Biochemist: The target is an HPt domain-containing protein from Flavobacterium: MDQDIILDKLKKAKQELIFNHEELQRCTKDLKIANVNLNIREKEKELNMEEFNSGLEQMMFAISHKVRKSVANILGLSKLLCEDVNLGNNELKEILLLIIQSAESLNASTEELSKFICIKRRTDI

The starting minibinder is: MDFISEFFEELIDFLGEKLKKRNPEAAEVFVEFLRKLFGNPPDSPKRQEIFDEFIAEIDEILDN

This is the structural model for those sequences.
């Protein structure tokens, strides 16, 4: 077999190996970049979900506090209806108006709670 | 089931019982008012009409 033909075949094989090695290096670099970007996106999704859930919990706590406050106000005012025998008609009307105001606030808080429960059910999973 | 509606019905009944001990006629008007009020959406224009009717009725009962 001619020695020049063998050397030419070896040179061509070497060039193919160099090309394939360079292609593998480029693909490896692209995969490393893609993995870094996927990890960044996953971290961002986790942080966004945590912030959303924390916001829902804070709003649920605030709504529950408003409900308890409104109920306590109504119970306190209703006790005055029973216990103050010297309550005049103007004071009675004022107490009823304060009860109505607390009941309106309670209604608004329960409306917020209903919307909150609907949103939370939609985002579960 | 509407748990919130049941809670308001119990609250209305509780308030009616408390007011009934002092003024039974005012209690009837107040309970009917609360049922009408909470039977309408918060943004309903009927709410102001219901409130104005209540004020007129309660003023008649308490001023006489």
């Amino acid at each position: 077999m001619d020695q020049d033909i063998i050397l030419d075949k070896l040179k061509k094989a070497k060039q193919e190996l160099i090309f394939n090695h360079e292609e593998l290096q480029r693909c490896t670099k692209d995969l490393k970049i893609a993995n870094v970007n996927l990890n960044i996106r996953e971290k961002e999704k986790e942080l966004n979900m945590e912030e959303f859930n924390s916001g829902l919990e804070q709003m649920m706590f605030a709504i529950s506090h408003k409900v308890r406050k409104s109920v306590a106000n109504i119970l306190g005012l209703s006790k005055l209806l029973c216990e103050d025998v010297n309550l005049g008609n103007n004071e009675l009307k004022e107490i009823l108006l304060l009860i109505i105001q607390s009941a309106e606030s309670l209604n608004a808080s329960t409306e917020e709670l209903s919307k909150f429960i609907c949103i939370k059910r939609r985002t579960d999973i | 089931m509407d748990f919130i509606s049941e809670f308001f019905e119990e609250l209305i009944d509780f308030l009616g019982e408390k007011l009934k001990k002092r003024n039974p006629e005012a209690a009837e008007v107040f309970v009917e008012f609360l049922r009408k009020l909470f039977g309408n959406p918060p943004d309903s224009p009927k709410r102001q009409e219901i409130f104005d009717e209540f004020i007129a009725e309660i003023d008649e009962i308490l001023d006489n």

Structural biologist: Every structure and binding outcome here comes from a computational prediction, and none from an experiment.

Biochemist: The first candidate carries I55M, in the binder's third helix. What does it do?

Structural biologist: Ile55 only grazes target Lys93 and Leu97. The swap is computed to be favorable, and this candidate becomes the reference. Met55 settles against Leu97, probably because its longer, flexible chain reaches further. Elsewhere, binder Pro42 meets target Glu111, and binder Arg47 hydrogen-bonds to target Asn107.

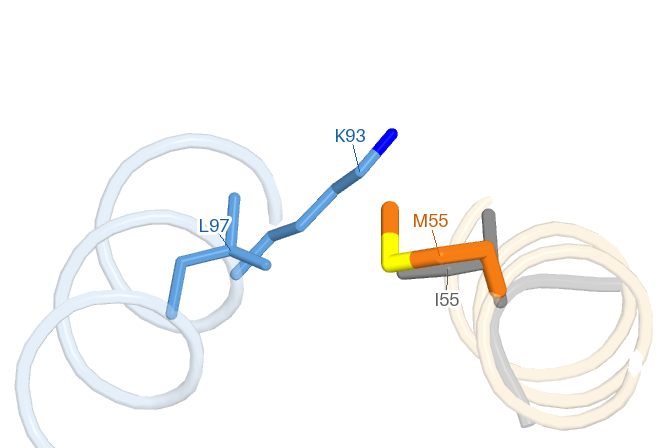
I55M beside target Lys93 and Leu97, with the old side chain gray, the new one orange and target residues blue. Dashes in these pictures mark polar contacts in a single prediction; the text goes by what most predictions agree on, which may be fewer bonds.

Biochemist: What about R22V, in the first helix?

Structural biologist: Arg22 hydrogen-bonds to the target's backbone at Leu81 and Asp84 and leans on Leu87 and Leu92. The candidate underperforms badly in silico, with no reliable binding mode. Valine cannot form those bonds, which may matter in this particular reference.

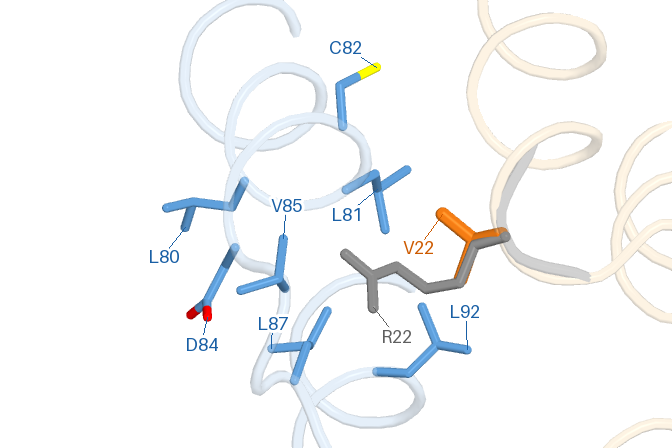
R22V overlaid on the earlier pose, near target Leu81, Asp84, Leu87 and Leu92.

Biochemist: And F30D, in the second helix?

Structural biologist: Phe30 covers target Leu96, Ile99 and Ile100. We expect a much weaker binder, and the model cannot place it with confidence. A small charged group presumably pays heavily for giving up water against this hydrophobic patch.

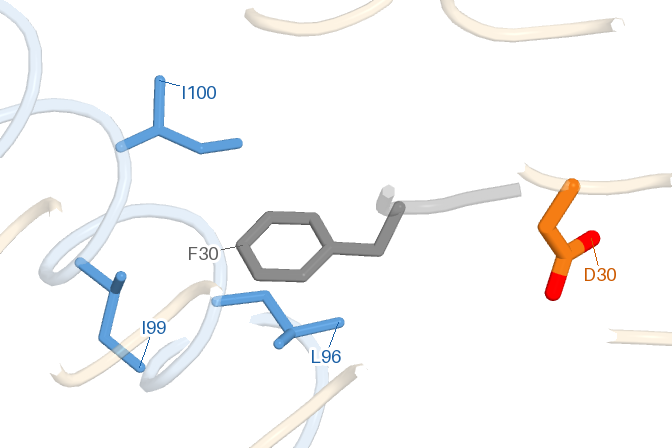
F30D superimposed on the earlier pose, with target Leu96, Ile99 and Ile100.

Biochemist: How does F38W fare?

Structural biologist: Phe38, in the second helix, rests on target Ala103 and Asn107. The swap is computed to be unfavorable. Tryptophan keeps the same partners, while binder Arg47 trades its Asn107 bond for a salt bridge with target Glu104. The larger ring may fit awkwardly, though the contacts don't establish that.

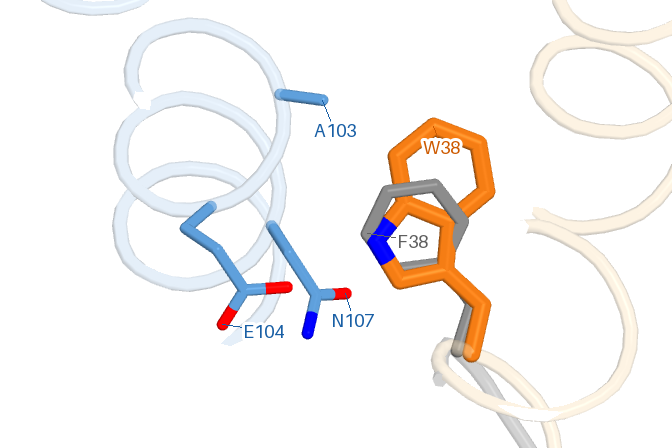
F38W near target Ala103, Glu104 and Asn107.

Biochemist: Next is L19V together with F33Y.

Structural biologist: Leu19, in the first helix, touches target Leu81, Leu92 and Leu96, and Phe33, in the second, touches Ile100. The pair outperforms the reference in silico, so both swaps carry forward. Val19 retains only Leu96, Tyr33 stays on Ile100, and binder Asp63 gains a salt bridge with target Lys93. Neither swap can be credited alone.

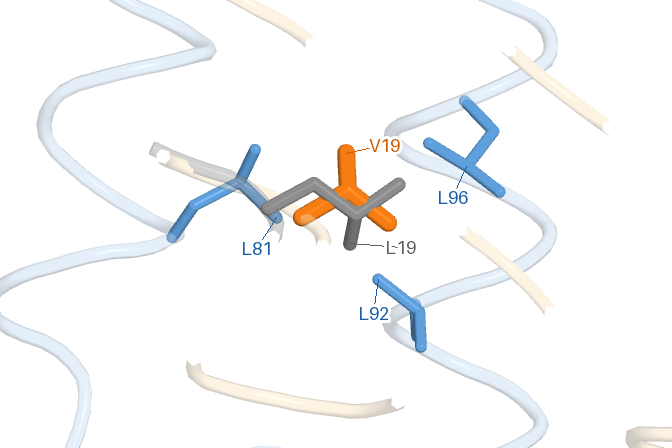
L19V with target Leu81, Leu92 and Leu96.

Biochemist: What happens with L15R and Y33E?

Structural biologist: Leu15, in the first helix, sits against target Ile74 and Ile99, and Tyr33 against Ile100. Together the swaps are computed to be strongly unfavorable, leaving no dependable complex. Each brings charge to a hydrocarbon surface, so either could be responsible.

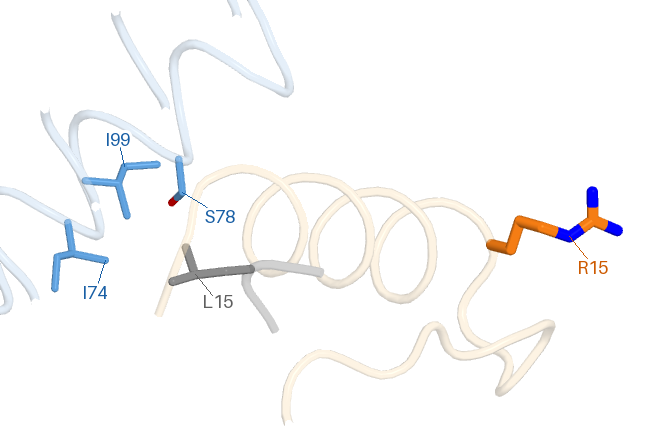
L15R overlaid on the earlier pose, near target Ile74, Ser78 and Ile99.

Biochemist: And L15F with L62A?

Structural biologist: Leu15 has those same partners. Leu62, late in the third helix, contacts target Asn89, Leu92 and Lys93, and makes a backbone hydrogen bond to Asn89. This is expected to be a far weaker binder, and its placement is uncertain. The ring may crowd its site, alanine may leave a gap, or both.

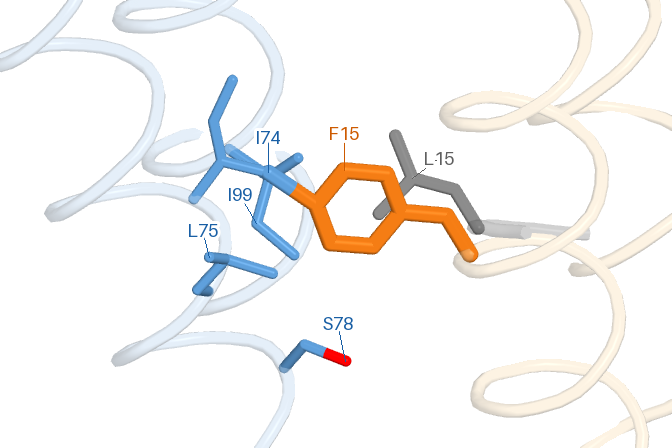
L15F among target Ile74, Leu75, Ser78 and Ile99.

Biochemist: What does L11V do?

Structural biologist: Leu11, in the first helix, lies against target Ile74. The candidate underperforms in silico. Valine holds no lasting contact with the target, probably because it is a carbon too short.

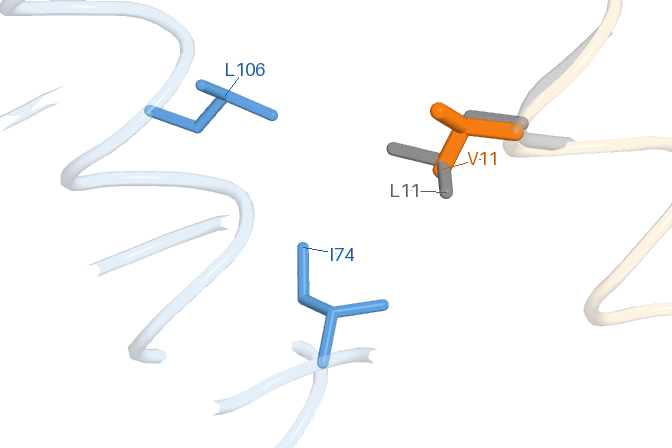
L11V near target Ile74 and Leu106.

Biochemist: How about L62T?

Structural biologist: It replaces the leucine spanning target Asn89, Leu92 and Lys93, and a weaker binder is expected. Threonine touches only Asn89, without the backbone bond, and binder Asp63 loses its salt bridge to Lys93. Leucine's hydrophobic bulk seems to hold this end of the helix down.

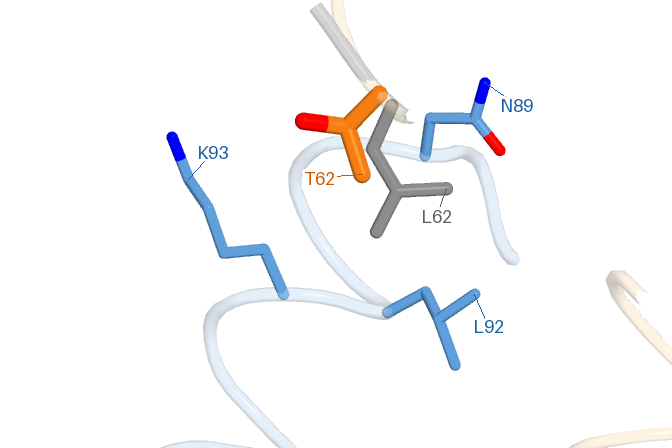
L62T with target Asn89, Leu92 and Lys93.

Biochemist: Then comes I4T with F54M.

Structural biologist: Ile4, early in the first helix, meets target Thr110, and Phe54, in the third, meets Ile100. The candidate underperforms severely in silico, and no convincing arrangement emerges. Lost hydrophobic surface is a plausible cause, but the two effects can't be separated.

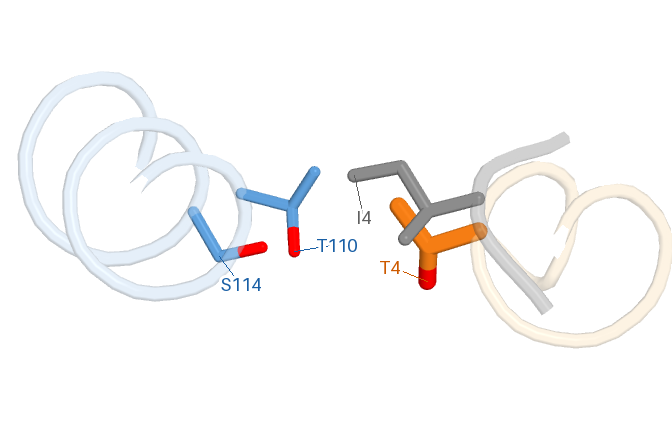
I4T near target Thr110 and Ser114.

Biochemist: What about F8H?

Structural biologist: Phe8, in the first helix, lies across target Leu106, Asn107 and Thr110. The swap is computed to be favorable and gives us a new reference. His8 hydrogen-bonds to Thr110, so a polar ring may suit this partly polar spot. Binder Ile4 also gains target Leu113 and Ser114, and binder Phe7 gains Val71, although binder Arg47 lets go of Asn107.

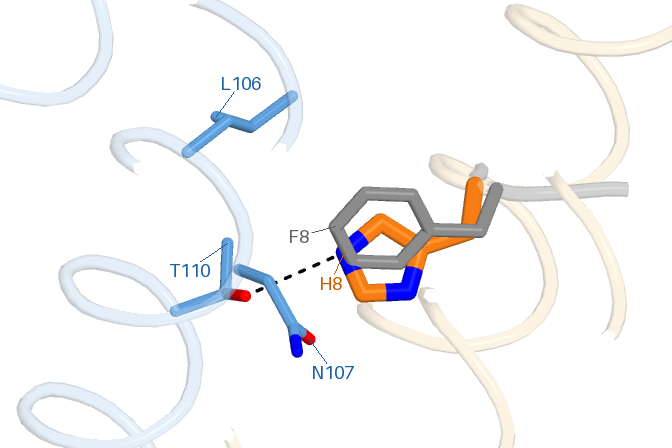
F8H beside target Leu106, Asn107 and Thr110.

Biochemist: What does R22V do in this reference?

Structural biologist: Arg22 still bonds to the backbone of target Leu81 and Asp84 and touches Leu87. This time the swap is computed to be about neutral, and the reference stays. Val22 nestles against Leu87 and Leu92, while binder Lys18 loses target Leu81. The swaps adopted since the earlier attempt may have made arginine's bonds dispensable.

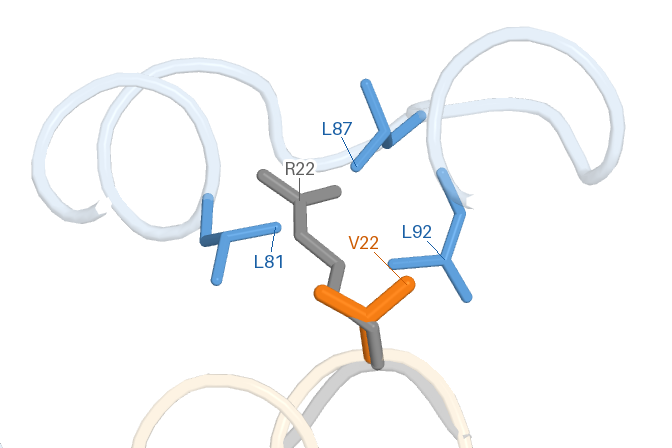
R22V with the old binder overlaid on the new pose, near target Leu81, Leu87 and Leu92.

Biochemist: And L34V with F38E, both in the second helix?

Structural biologist: Leu34 just brushes target Ala103, while Phe38 now covers Ala103, Leu106 and Asn107. A much weaker binder is expected, with no trustworthy docking. Glutamate probably suits that largely nonpolar site poorly, but shortening Leu34 could also contribute.

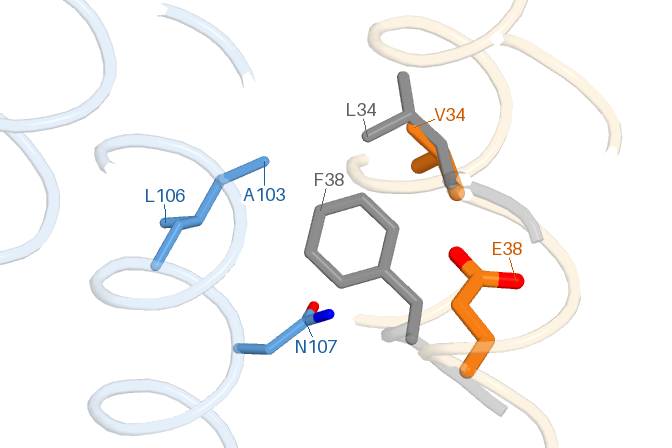
F38E and L34V near target Ala103, Leu106 and Asn107.

Biochemist: How do L11E and L37E fare together?

Structural biologist: Leu11 contacts target Ile74. Leu37, in the second helix, rests on target Ala103 and Glu104, with a backbone hydrogen bond to Asn107. The pair is computed to be highly unfavorable. Glu11 finds no stable partner, and Glu37 sits near the target's Glu104, where repulsion is likely. Binder Phe7, His8 and Phe14 also lose their respective contacts with target Val71, Thr110 and Leu75, suggesting that the first helix loosens.

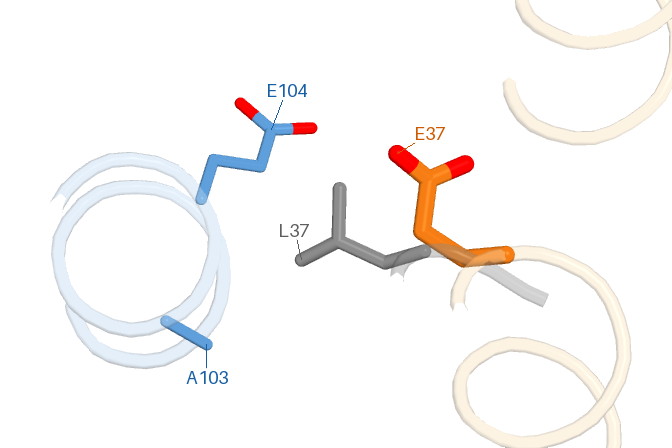
L37E beside target Ala103 and Glu104.

Biochemist: What about D52A?

Structural biologist: Asp52, in the third helix, has no persistent partner on the target. The candidate performs much like the reference in silico and isn't adopted. Alanine makes no lasting contact either, so the position probably lies outside the interface.

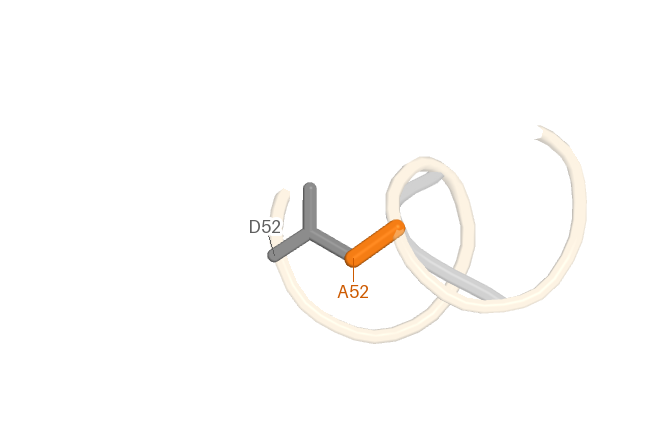
D52A, with no target residue close enough to draw.

Biochemist: And L11I combined with D52A?

Structural biologist: Leu11 touches target Ile74, and Asp52 has no regular contact. Expected binding is about unchanged, so the reference stands. Ile11 skims Ile74 and Leu106, and Ala52 remains uninvolved. Binder His8 adds close contact with target Thr110, as binder Phe51 does with Ile100. Since D52A alone is neutral, isoleucine seems tolerated, perhaps because it keeps the volume that valine lacks.

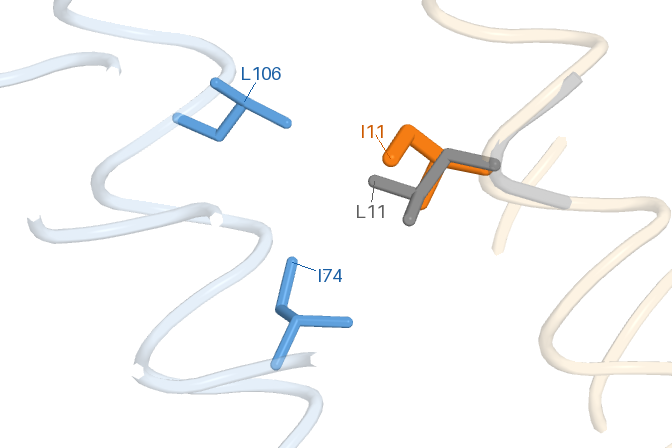
L11I near target Ile74 and Leu106.

Biochemist: What do F7L and R22I do?

Structural biologist: Phe7, in the first helix, contacts target Val71 and Leu106, while Arg22 has its bonds to the Leu81 and Asp84 backbone and its contact with Leu87. The pair is computed to be roughly neutral and isn't kept. Leu7 touches its surroundings only lightly, and Ile22 sits on Leu81 and Leu92. Binder Phe3 gains target Leu113, but binder Val19 and Met55 lose Leu96 and Leu97, respectively. Gains and losses may cancel.

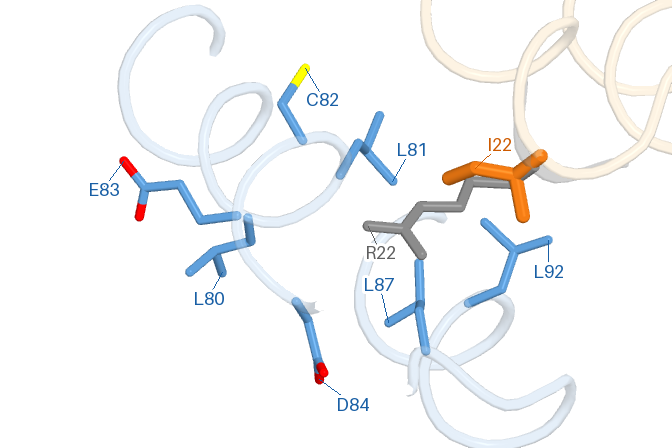
R22I near target Leu81, Asp84, Leu87 and Leu92.

Biochemist: And L34A?

Structural biologist: Leu34 makes only glancing contact with target Ala103. The candidate underperforms drastically in silico and has no credible bound position. Target contacts don't explain that. Leu34 may support the binder's own core, which would also fit the result for L34V with F38E.

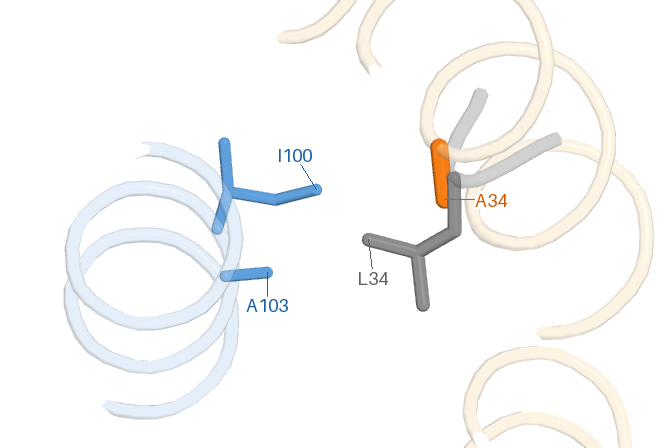
L34A near target Ile100 and Ala103.

Biochemist: Which design is best overall?

Structural biologist: The one carrying F8H, L19V, F33Y and I55M. It has a confidently modelled interface and is expected to be a far stronger binder than the start. Its sequence is: MDFISEFHEELIDFLGEKVKKRNPEAAEVFVEYLRKLFGNPPDSPKRQEIFDEFMAEIDEILDN

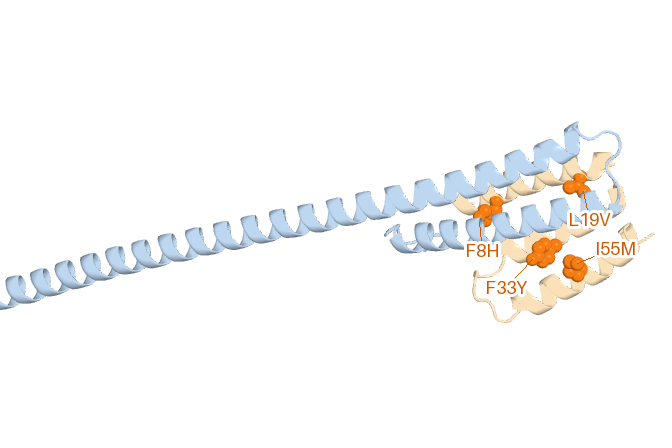
The final complex, with the target pale blue, the binder pale orange and side chains that differ from the start as orange spheres.

Biochemist: So what does this target want from a binder?

Structural biologist: The predictions favor broad hydrophobic coverage of its helices. Binder Leu11 and Leu15 meet target Ile74, while binder Phe30, Tyr33 and Phe54 gather around target Ile100, with Phe30 also covering Leu96 and Ile99. On the binder, they favor leucine or isoleucine at 11, phenylalanine over tryptophan at 38, methionine at 55 to reach target Leu97, and leucine at 62 and at the possibly structural position 34. Evidence for keeping the binder's Ile4, Leu15, Leu37 and Phe54 comes only from paired swaps.

Polar groups appear to belong where they have partners: binder His8 with target Thr110, and binder Asp59 and Asp63 with target Lys93. Binder position 52 tolerates alanine, and Arg22 is replaceable only in the later reference. The predictions argue against charge on the hydrophobic patches, an acid facing target Glu104, and smaller side chains at binder positions 11, 34 and 62.